A phenylalanine on one helix of the target sits at the heart of this binding site, flanked in sequence by tyrosines and preceded by an acidic stretch. The target is a protein from plasmid pARN4 of Sulfolobus islandicus, and the binder is a nanobody. The structures and binding effects described here may be plausible, but all are computed rather than measured.

Target sequence: MEKIEEEILLFLKGGIVKERYVIAHFVNKGIPKERIKEALEDLYFYGFILKRSIKRNVNVYLLTEKGKMEAKFLEESRRKARAKRIG

Starting nanobody: QVQLVESGGGVVQTGDSLMLSCTVSGHISSILAVGWFRQTPRKQREFVAAINFDIDRTIYGNSVKGRFTVSRDNAKNMVYLRMNSLKPEDTAVYFCAVEDPRRASRLRRFEFDYWGQGTQVTVSS

The predicted pose of the binder on its target:
Amino acid sequence: MEKIEEEILLFLKGGIVKERYVIAHFVNKGIPKERIKEALEDLYFYGFILKRSIKRNVNVYLLTEKGKMEAKFLEESRRKARAKRIG
Amino acid sequence: QVQLVESGGGVVQTGDSLMLSCTVSGHISSILAVGWFRQTPRKQREFVAAINFDIDRTIYGNSVKGRFTVSRDNAKNMVYLRMNSLKPEDTAVYFCAVEDPRRASRLRRFEFDYWGQGTQVTVSS
């Protein structure tokens, strides 16, 4: 899993997010829009996220159960890595 | 032992349609995904399309969206690539590849484990 895909999973851990906000968040971190969209498509393809239309031309993303499990794993792994460096 | 055999390649004209088939056989207990890639002599291998066998989701490369469709036979380990509105730039050797869930990393990398030998598609002007 690429780093951008991991960051999206962790970002969505907080709940359902509109597509435009996901894109804006990572564009502000300097990631090209095309790469963000490709990462969202890959996460959807492998079943980590769902895409839902809440009105015409307005889409949201949320984690599946598989996505929630992966986000928890990633968060714990990063916590352990930080603790080792500080500790 | 896993084997992949592509078929359906040939020579066609610009604007034509063509359907490729991929048969996956051998000792494989499950398939996570089957993908199509293509190779020209001057370029890196290009991702074309894939289908996830668990959830029936599909994904397409930008150069083929709207023109190509990947599908599968529900009863068999067969995958199809229907190519419509073909262009000369679609000329390539097309490979199918399989992703085995038992070999996938925990981080869900998009790596395909087994590959076919390829089938040539040539689109003339």

Residues are numbered sequentially along each chain, not by an antibody scheme. The target's Phe45 is surrounded by the binder's Ala33 from the CDR1 loop and Ala50, Asn52, Arg57 and Ile59 from CDR2. Next door, target Tyr46 meets Leu32 of CDR1 and Glu99 of CDR3, and CDR3 also reaches target Met1 and Phe73. Every edit is in the binder, and each mutant is made from and compared with the baseline, the best design so far.

The first mutant combines Arg57Phe and Arg106Val. Arg57 hydrogen-bonds to the backbone of target Tyr44 and Ile49 and lies against Tyr44 and Phe45, while Arg106, in CDR3, rests on target Phe73. The mutant ranks worse and is dropped. It has no reliable modelled pose, but a phenylalanine side chain cannot donate arginine's hydrogen bonds, which may be part of the cost.

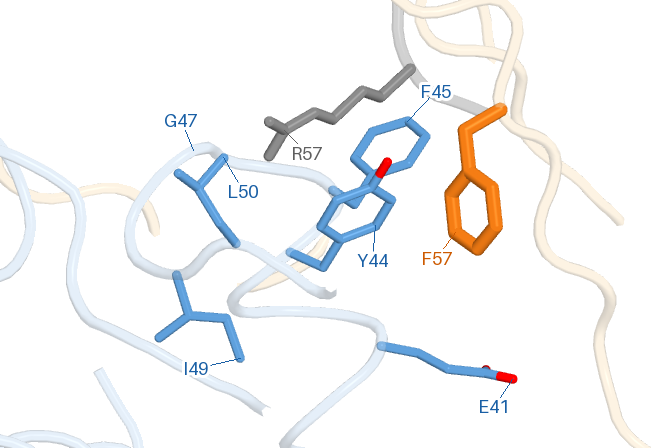
Arg57Phe, with the old side chain gray, the new one orange, and target residues including Tyr44, Phe45 and Ile49 blue. Dashes in these pictures mark polar contacts in a single prediction; the description keeps to bonds found in a majority of the models.

Ile55Met, Thr58Tyr and Arg106Met come next. In CDR2, Ile55 only grazes the target from Tyr44 to Gly47, and Thr58 grazes Phe45; Arg106 has its contact with target Phe73. Predicted affinity is lower than the baseline's. With no dependable structure of the complex, the loss cannot be traced to any one edit.

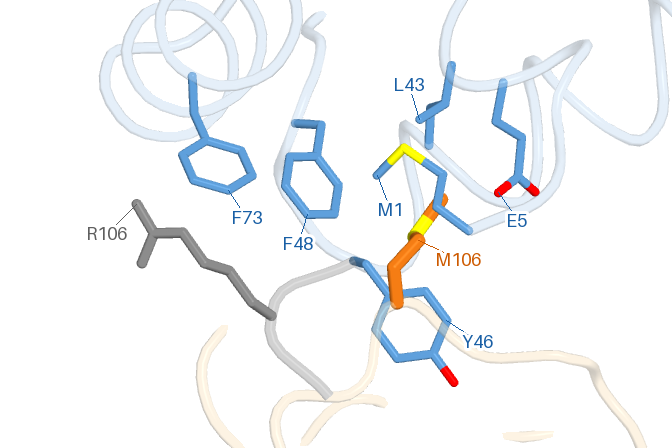
Arg106Met, laid onto the baseline's pose, near target Met1, Phe48 and Phe73.

Ala50Thr alters a small residue lying against target Phe45, and Arg106Ile accompanies it at the Phe73 contact. The pair is computed to be strongly unfavorable. No clear pose emerges. A branched threonine might crowd the Phe45 ring, although the loss of Arg106 could matter too.

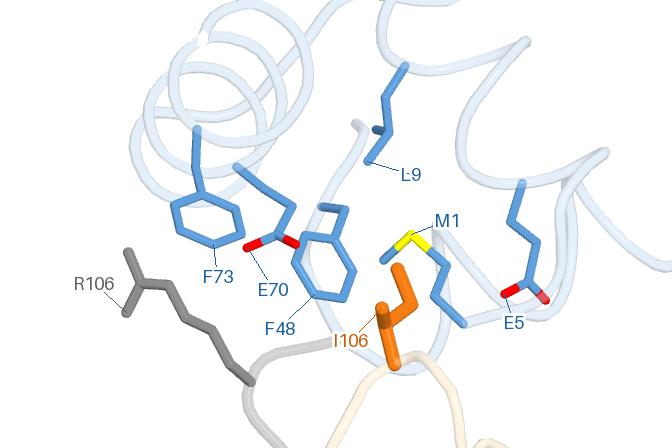
Arg106Ile, placed on the baseline's pose, with target Phe48, Glu70 and Phe73.

Another mutant pairs Arg57Phe with Ile59Lys, replacing both the arginine that holds the target's backbone and an isoleucine that touches target Glu41 and Phe45. It ranks lower. Its binding geometry is uncertain, but it plausibly suffers from losing hydrogen bonds while putting a charge where a nonpolar side chain covered the ring.

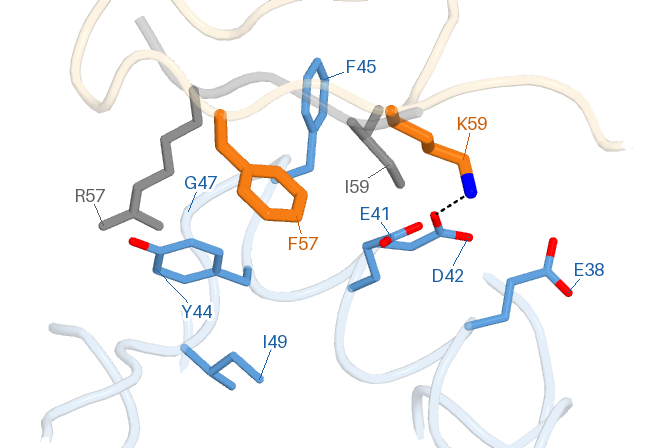
Arg57Phe and Ile59Lys beside target Glu41, Tyr44 and Phe45.

Leu32Ile and Ile55Met keep both positions hydrophobic. Leu32 leans on target Tyr46, and Ile55 skims the same stretch. These edits are predicted to weaken binding, so the starting design remains the baseline. There is no trustworthy pose to inspect; since polarity hardly changes, side-chain shape is a reasonable suspect.

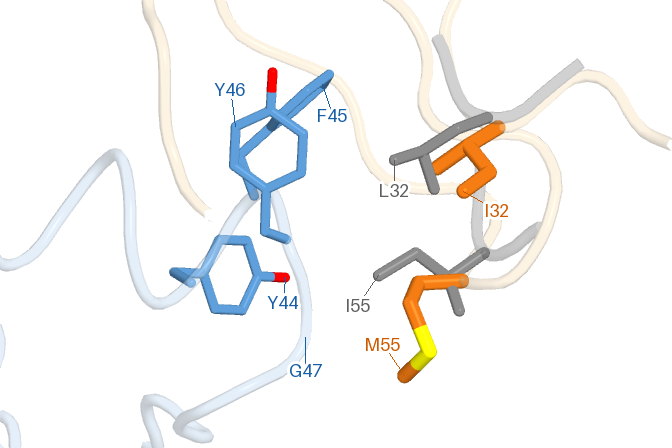
Leu32Ile and Ile55Met around target Tyr44, Phe45, Tyr46 and Gly47.

Glu99Gln, Arg108Ser and Phe112Tyr all fall in CDR3. Glu99 touches and hydrogen-bonds to target Tyr46, Arg108 brushes target Met1, and Phe112 has no lasting contact. The mutant ranks better, and all three edits enter the baseline. Gln99 keeps the glutamate's interactions, Ser108 hydrogen-bonds through its backbone to Tyr46, and Tyr112 stays off the target; elsewhere, Arg57 loses its packing against target Phe45. A smaller residue at 108 may let the loop settle closer to Tyr46, but no edit can be credited alone.

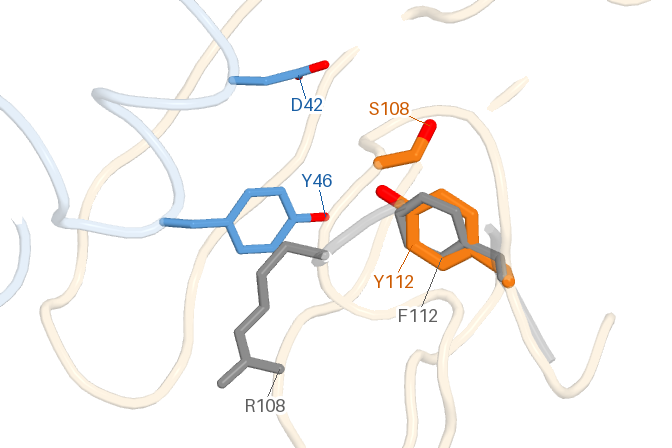
Arg108Ser and Phe112Tyr with target Asp42 and Tyr46, the old binder laid onto the new pose.

The next mutant carries Asn52Arg, Ile59Tyr and Ser105Ile. Asn52 sits against target Phe45 and hydrogen-bonds to its backbone, Ile59 also touches Phe45, and Ser105 in CDR3 has no steady partner. Predicted affinity is much lower, and the edits are discarded. The complex cannot be modelled with confidence, though larger side chains at 52 and 59 could well overfill the space around Phe45.

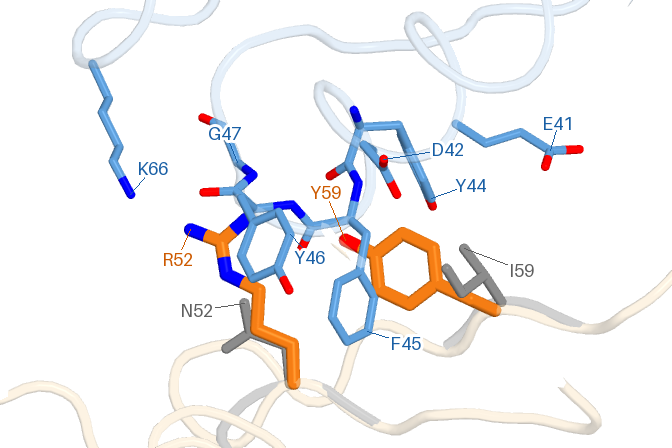
Asn52Arg and Ile59Tyr, overlaid on the baseline's pose, near target Glu41, Phe45 and Tyr46.

Phe110Tyr adds a hydroxyl to a CDR3 ring that only just reaches target Glu38. This edit is computed to be favorable and joins the baseline. Tyr110 now rests against Glu38 and hydrogen-bonds to it, and Arg57 regains its contact with target Phe45. The likely reason for the gain is that the hydroxyl offers this acidic residue a donor, which phenylalanine's ring lacks.

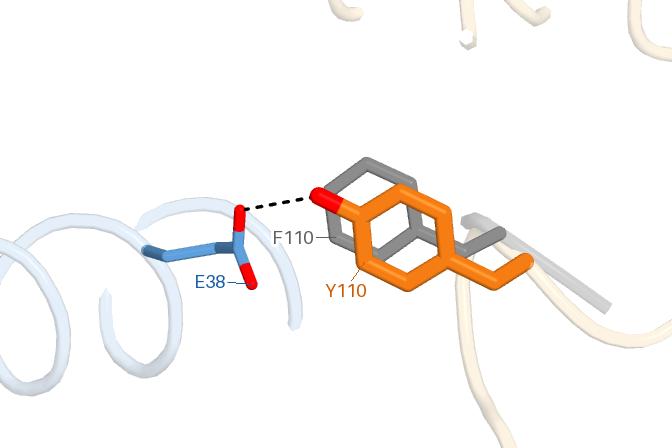
Phe110Tyr next to target Glu38.

Leu32Met, Ile55Val and Ser108Leu are tried together. Leu32 and the backbone of Ser108 both engage target Tyr46, with Ile55 at the fringe of the site. The mutant ranks far lower. Met32 still touches Tyr46 and Val55 meets target Gly47, but Leu108 trades the hydrogen bond for contact with target Met1. Packing is also lost between binder Arg57, Leu107 and Tyr110 and target Phe45, Phe48 and Glu38, respectively. This suggests a shift across the interface that the new contacts do not repay.

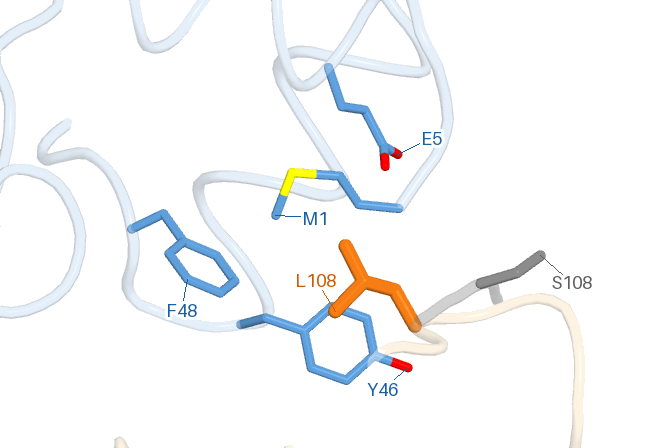
Ser108Leu among target Met1, Glu5, Tyr46 and Phe48.

Arg57Ile and Tyr110Pro replace the hydrogen-bond donors to the target's Tyr44 and Ile49 backbone and to its Glu38. The combination is predicted to weaken binding greatly. No pose is well defined, but neither new side chain can make those bonds, and proline may also distort CDR3.

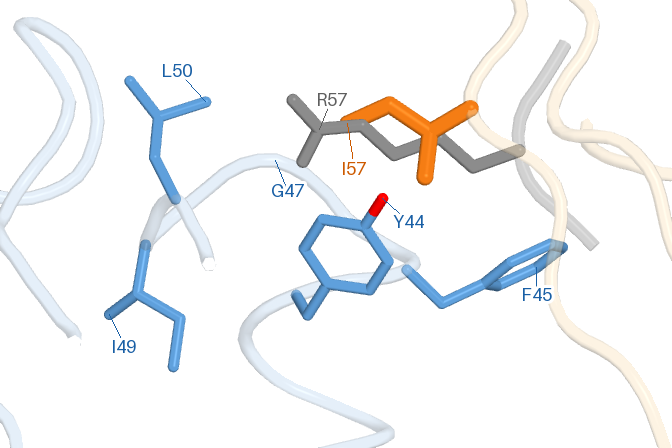
Arg57Ile facing target Tyr44, Phe45 and Ile49.

Asn52Asp, on its own, exchanges the amide that bonds to the backbone of target Phe45 for a carboxylate of similar size. It ranks far worse than the baseline. Although the mutant's placement is uncertain, chemistry suggests a cause: aspartate cannot donate a hydrogen bond as asparagine does, and it brings negative charge toward an already acidic helix.

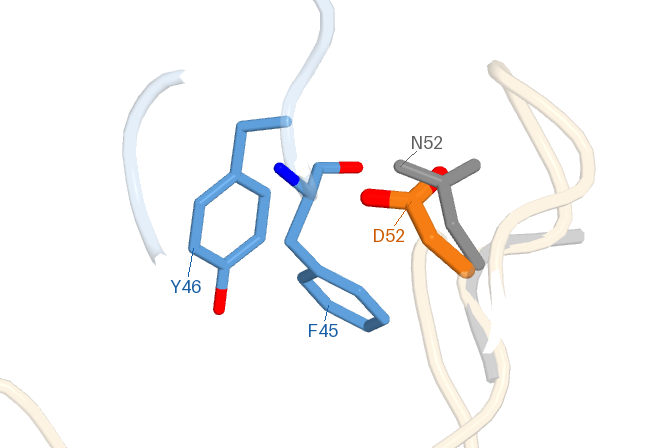
Asn52Asp, set onto the baseline's pose, with target Phe45 and Tyr46.

Phe53Trp and Leu107Tyr enlarge residues in CDR2 and CDR3. Phe53 makes no stable contact, while Leu107 lies on target Tyr46 and Phe48 in the current baseline. Predicted affinity is higher, and both edits are carried forward. Trp53 remains off the target, whereas Tyr107 keeps leucine's partners and adds target Met1. Binder Ser105 also gains a backbone-to-backbone hydrogen bond with Met1, and binder Arg109 bonds to the backbone of target Glu38. The broader ring at 107 may seat CDR3 better, though this mutant does not separate the edits.

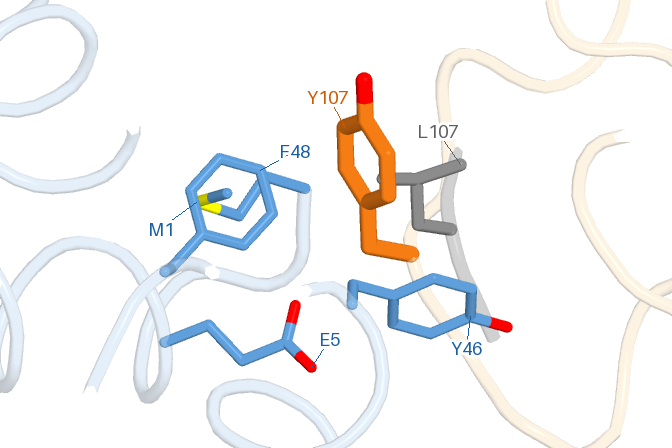
Leu107Tyr with target Met1, Glu5, Tyr46 and Phe48.

Ile51Leu moves a methyl branch in a CDR2 residue that has only glancing contact with target Phe45. The edit is computed to be unfavorable. Leu51 is just as marginal a contact, but the bond from Arg109 to the target's Glu38 backbone disappears. The effect is probably indirect, perhaps through the positioning of neighboring Ala50 and Asn52.

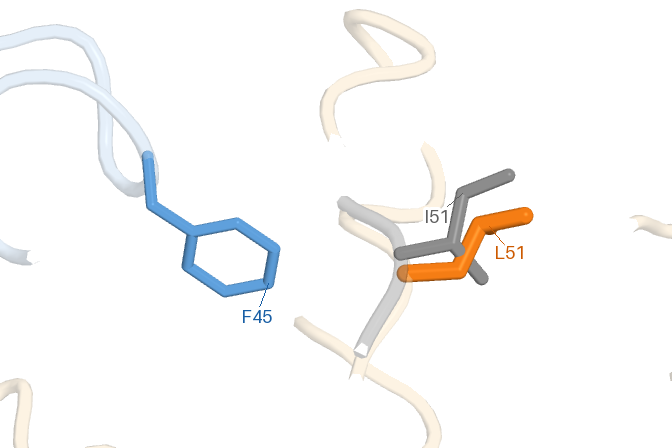
Ile51Leu near target Phe45.

Arg57Ile is now made alone. In this baseline the arginine hydrogen-bonds to target Tyr44 and lies across Tyr44 and Phe45. The mutant ranks lower. Isoleucine preserves the packing but not the hydrogen bond, and Arg109 loses its bond to target Glu38, so nonpolar contact appears to replace only part of what arginine supplies.

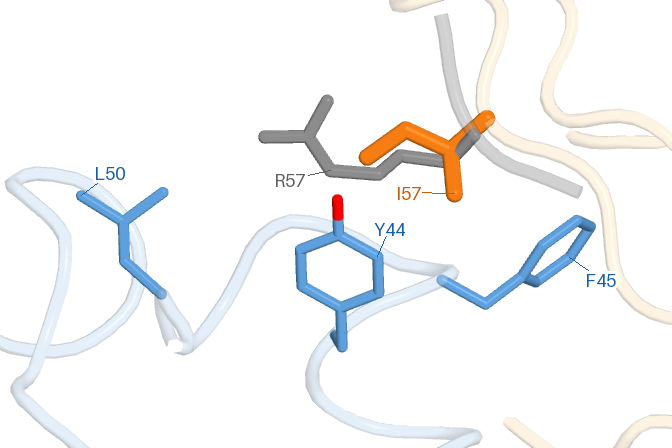
Arg57Ile beside target Tyr44, Phe45 and Leu50.

A related mutant couples Arg57Ile, at the same Tyr44 and Phe45 contact, with Arg102Leu, at a CDR3 position with no consistent target partner. It is predicted to weaken binding relative to the baseline. Leu102 finds no partner either, and the same hydrogen bonds vanish as with Arg57Ile alone, which may be enough to explain the result.

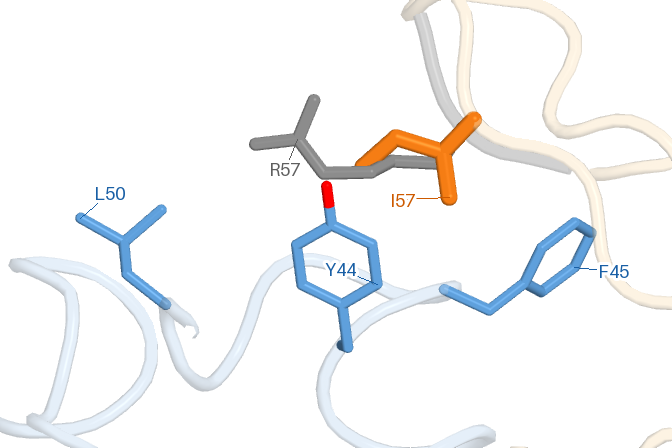
Arg57Ile in the double mutant, with target Tyr44, Phe45 and Leu50.

Ile51Asp puts a charge in place of the hydrophobic residue that skims target Phe45. This mutant ranks worse. The faint contact persists, while Arg109 again loses its bond to target Glu38. Direct contacts at 51 explain little, but since leucine and aspartate both fall short, isoleucine's particular shape may support the nanobody's own structure.

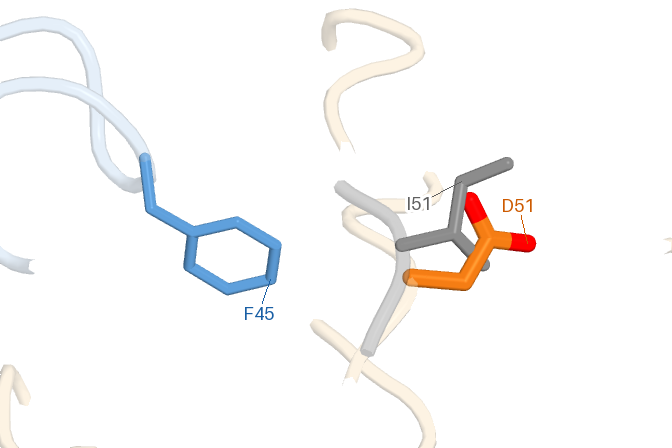
Ile51Asp near target Phe45.

Tyr107Leu restores the original leucine while keeping Trp53, removing the ring that touches target Met1, Tyr46 and Phe48. Predicted affinity is lower, so tyrosine stays. Leucine holds on to Tyr46 and Phe48 but no longer lies against Met1. This reversal isolates a contribution from Tyr107, probably owed to its longer reach.

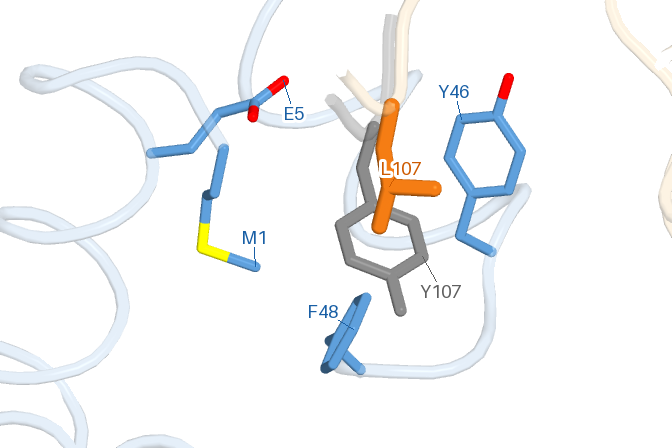
Tyr107Leu among target Met1, Glu5, Tyr46 and Phe48.

Ile55Thr, Arg57Ile and Thr58Pro cluster in CDR2. Ile55 lightly touches target Phe45, Tyr46 and Gly47, Thr58 brushes Phe45, and Arg57 bonds to Tyr44 while covering it and Phe45. The set is computed to be unfavorable. Thr55 has no steady contact, Pro58 remains peripheral, and Ile57 packs without a hydrogen bond; the bond between Ser105 and target Met1 is lost too. Arg57Ile is costly by itself, so the share of the other edits is unclear.

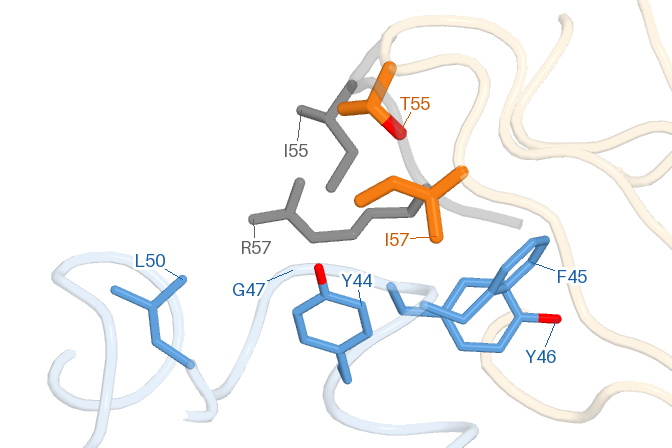
Arg57Ile and Ile55Thr with target Tyr44, Phe45, Tyr46 and Gly47.

The best design overall carries Phe53Trp, Glu99Gln, Leu107Tyr, Arg108Ser, Phe110Tyr and Phe112Tyr. It ranks far better than the start, and its interface is predicted with confidence.

Its sequence is: QVQLVESGGGVVQTGDSLMLSCTVSGHISSILAVGWFRQTPRKQREFVAAINWDIDRTIYGNSVKGRFTVSRDNAKNMVYLRMNSLKPEDTAVYFCAVQDPRRASRYSRYEYDYWGQGTQVTVSS

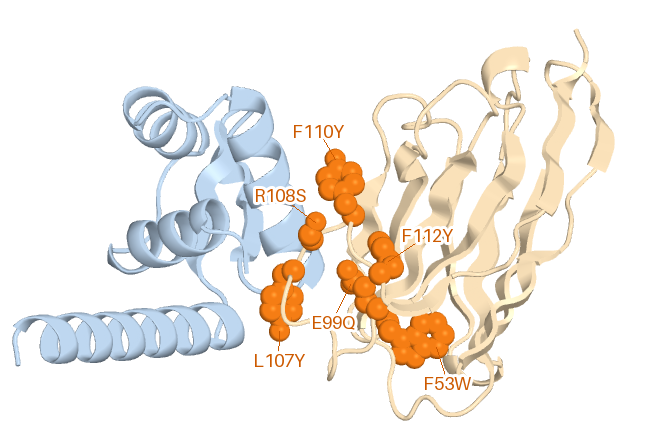
The whole final complex, with the target pale blue, the binder pale orange, and side chains that differ from the start as orange spheres.

Against this target, the predictions favor a close fit around Phe45 and Tyr46, secured by hydrogen bonds. Target Phe45 is housed by the binder's small Ala33 and Ala50, hydrophobic Ile59, and Asn52 and Arg57. Single edits support a neutral amide at 52 and, at 57, a side chain that both packs and donates a hydrogen bond to target Tyr44. Target Tyr46 is served by Leu32, a hydrogen-bonding Gln99 and the backbone of a small Ser108, though these positions are edited only in combinations.

On either side of that core, the predictions favor tyrosines in CDR3: at 107 to span target Met1, Tyr46 and Phe48, and at 110 to bond with target Glu38. Binder Arg109, never edited, complements the acidic stretch through modelled salt bridges to Glu41 and Asp42. Trp53 and Tyr112 come along without steady contacts or an isolated benefit.

The clearest things to avoid are a negative charge at 52, a purely nonpolar residue at 57, and replacing Ile51, despite its slight contact. Mutants with added bulk at 50, 52, 59 or 108, proline at 58 or 110, or a hydrophobic replacement for Arg106 also rank lower, but always alongside other edits, so those warnings are less certain.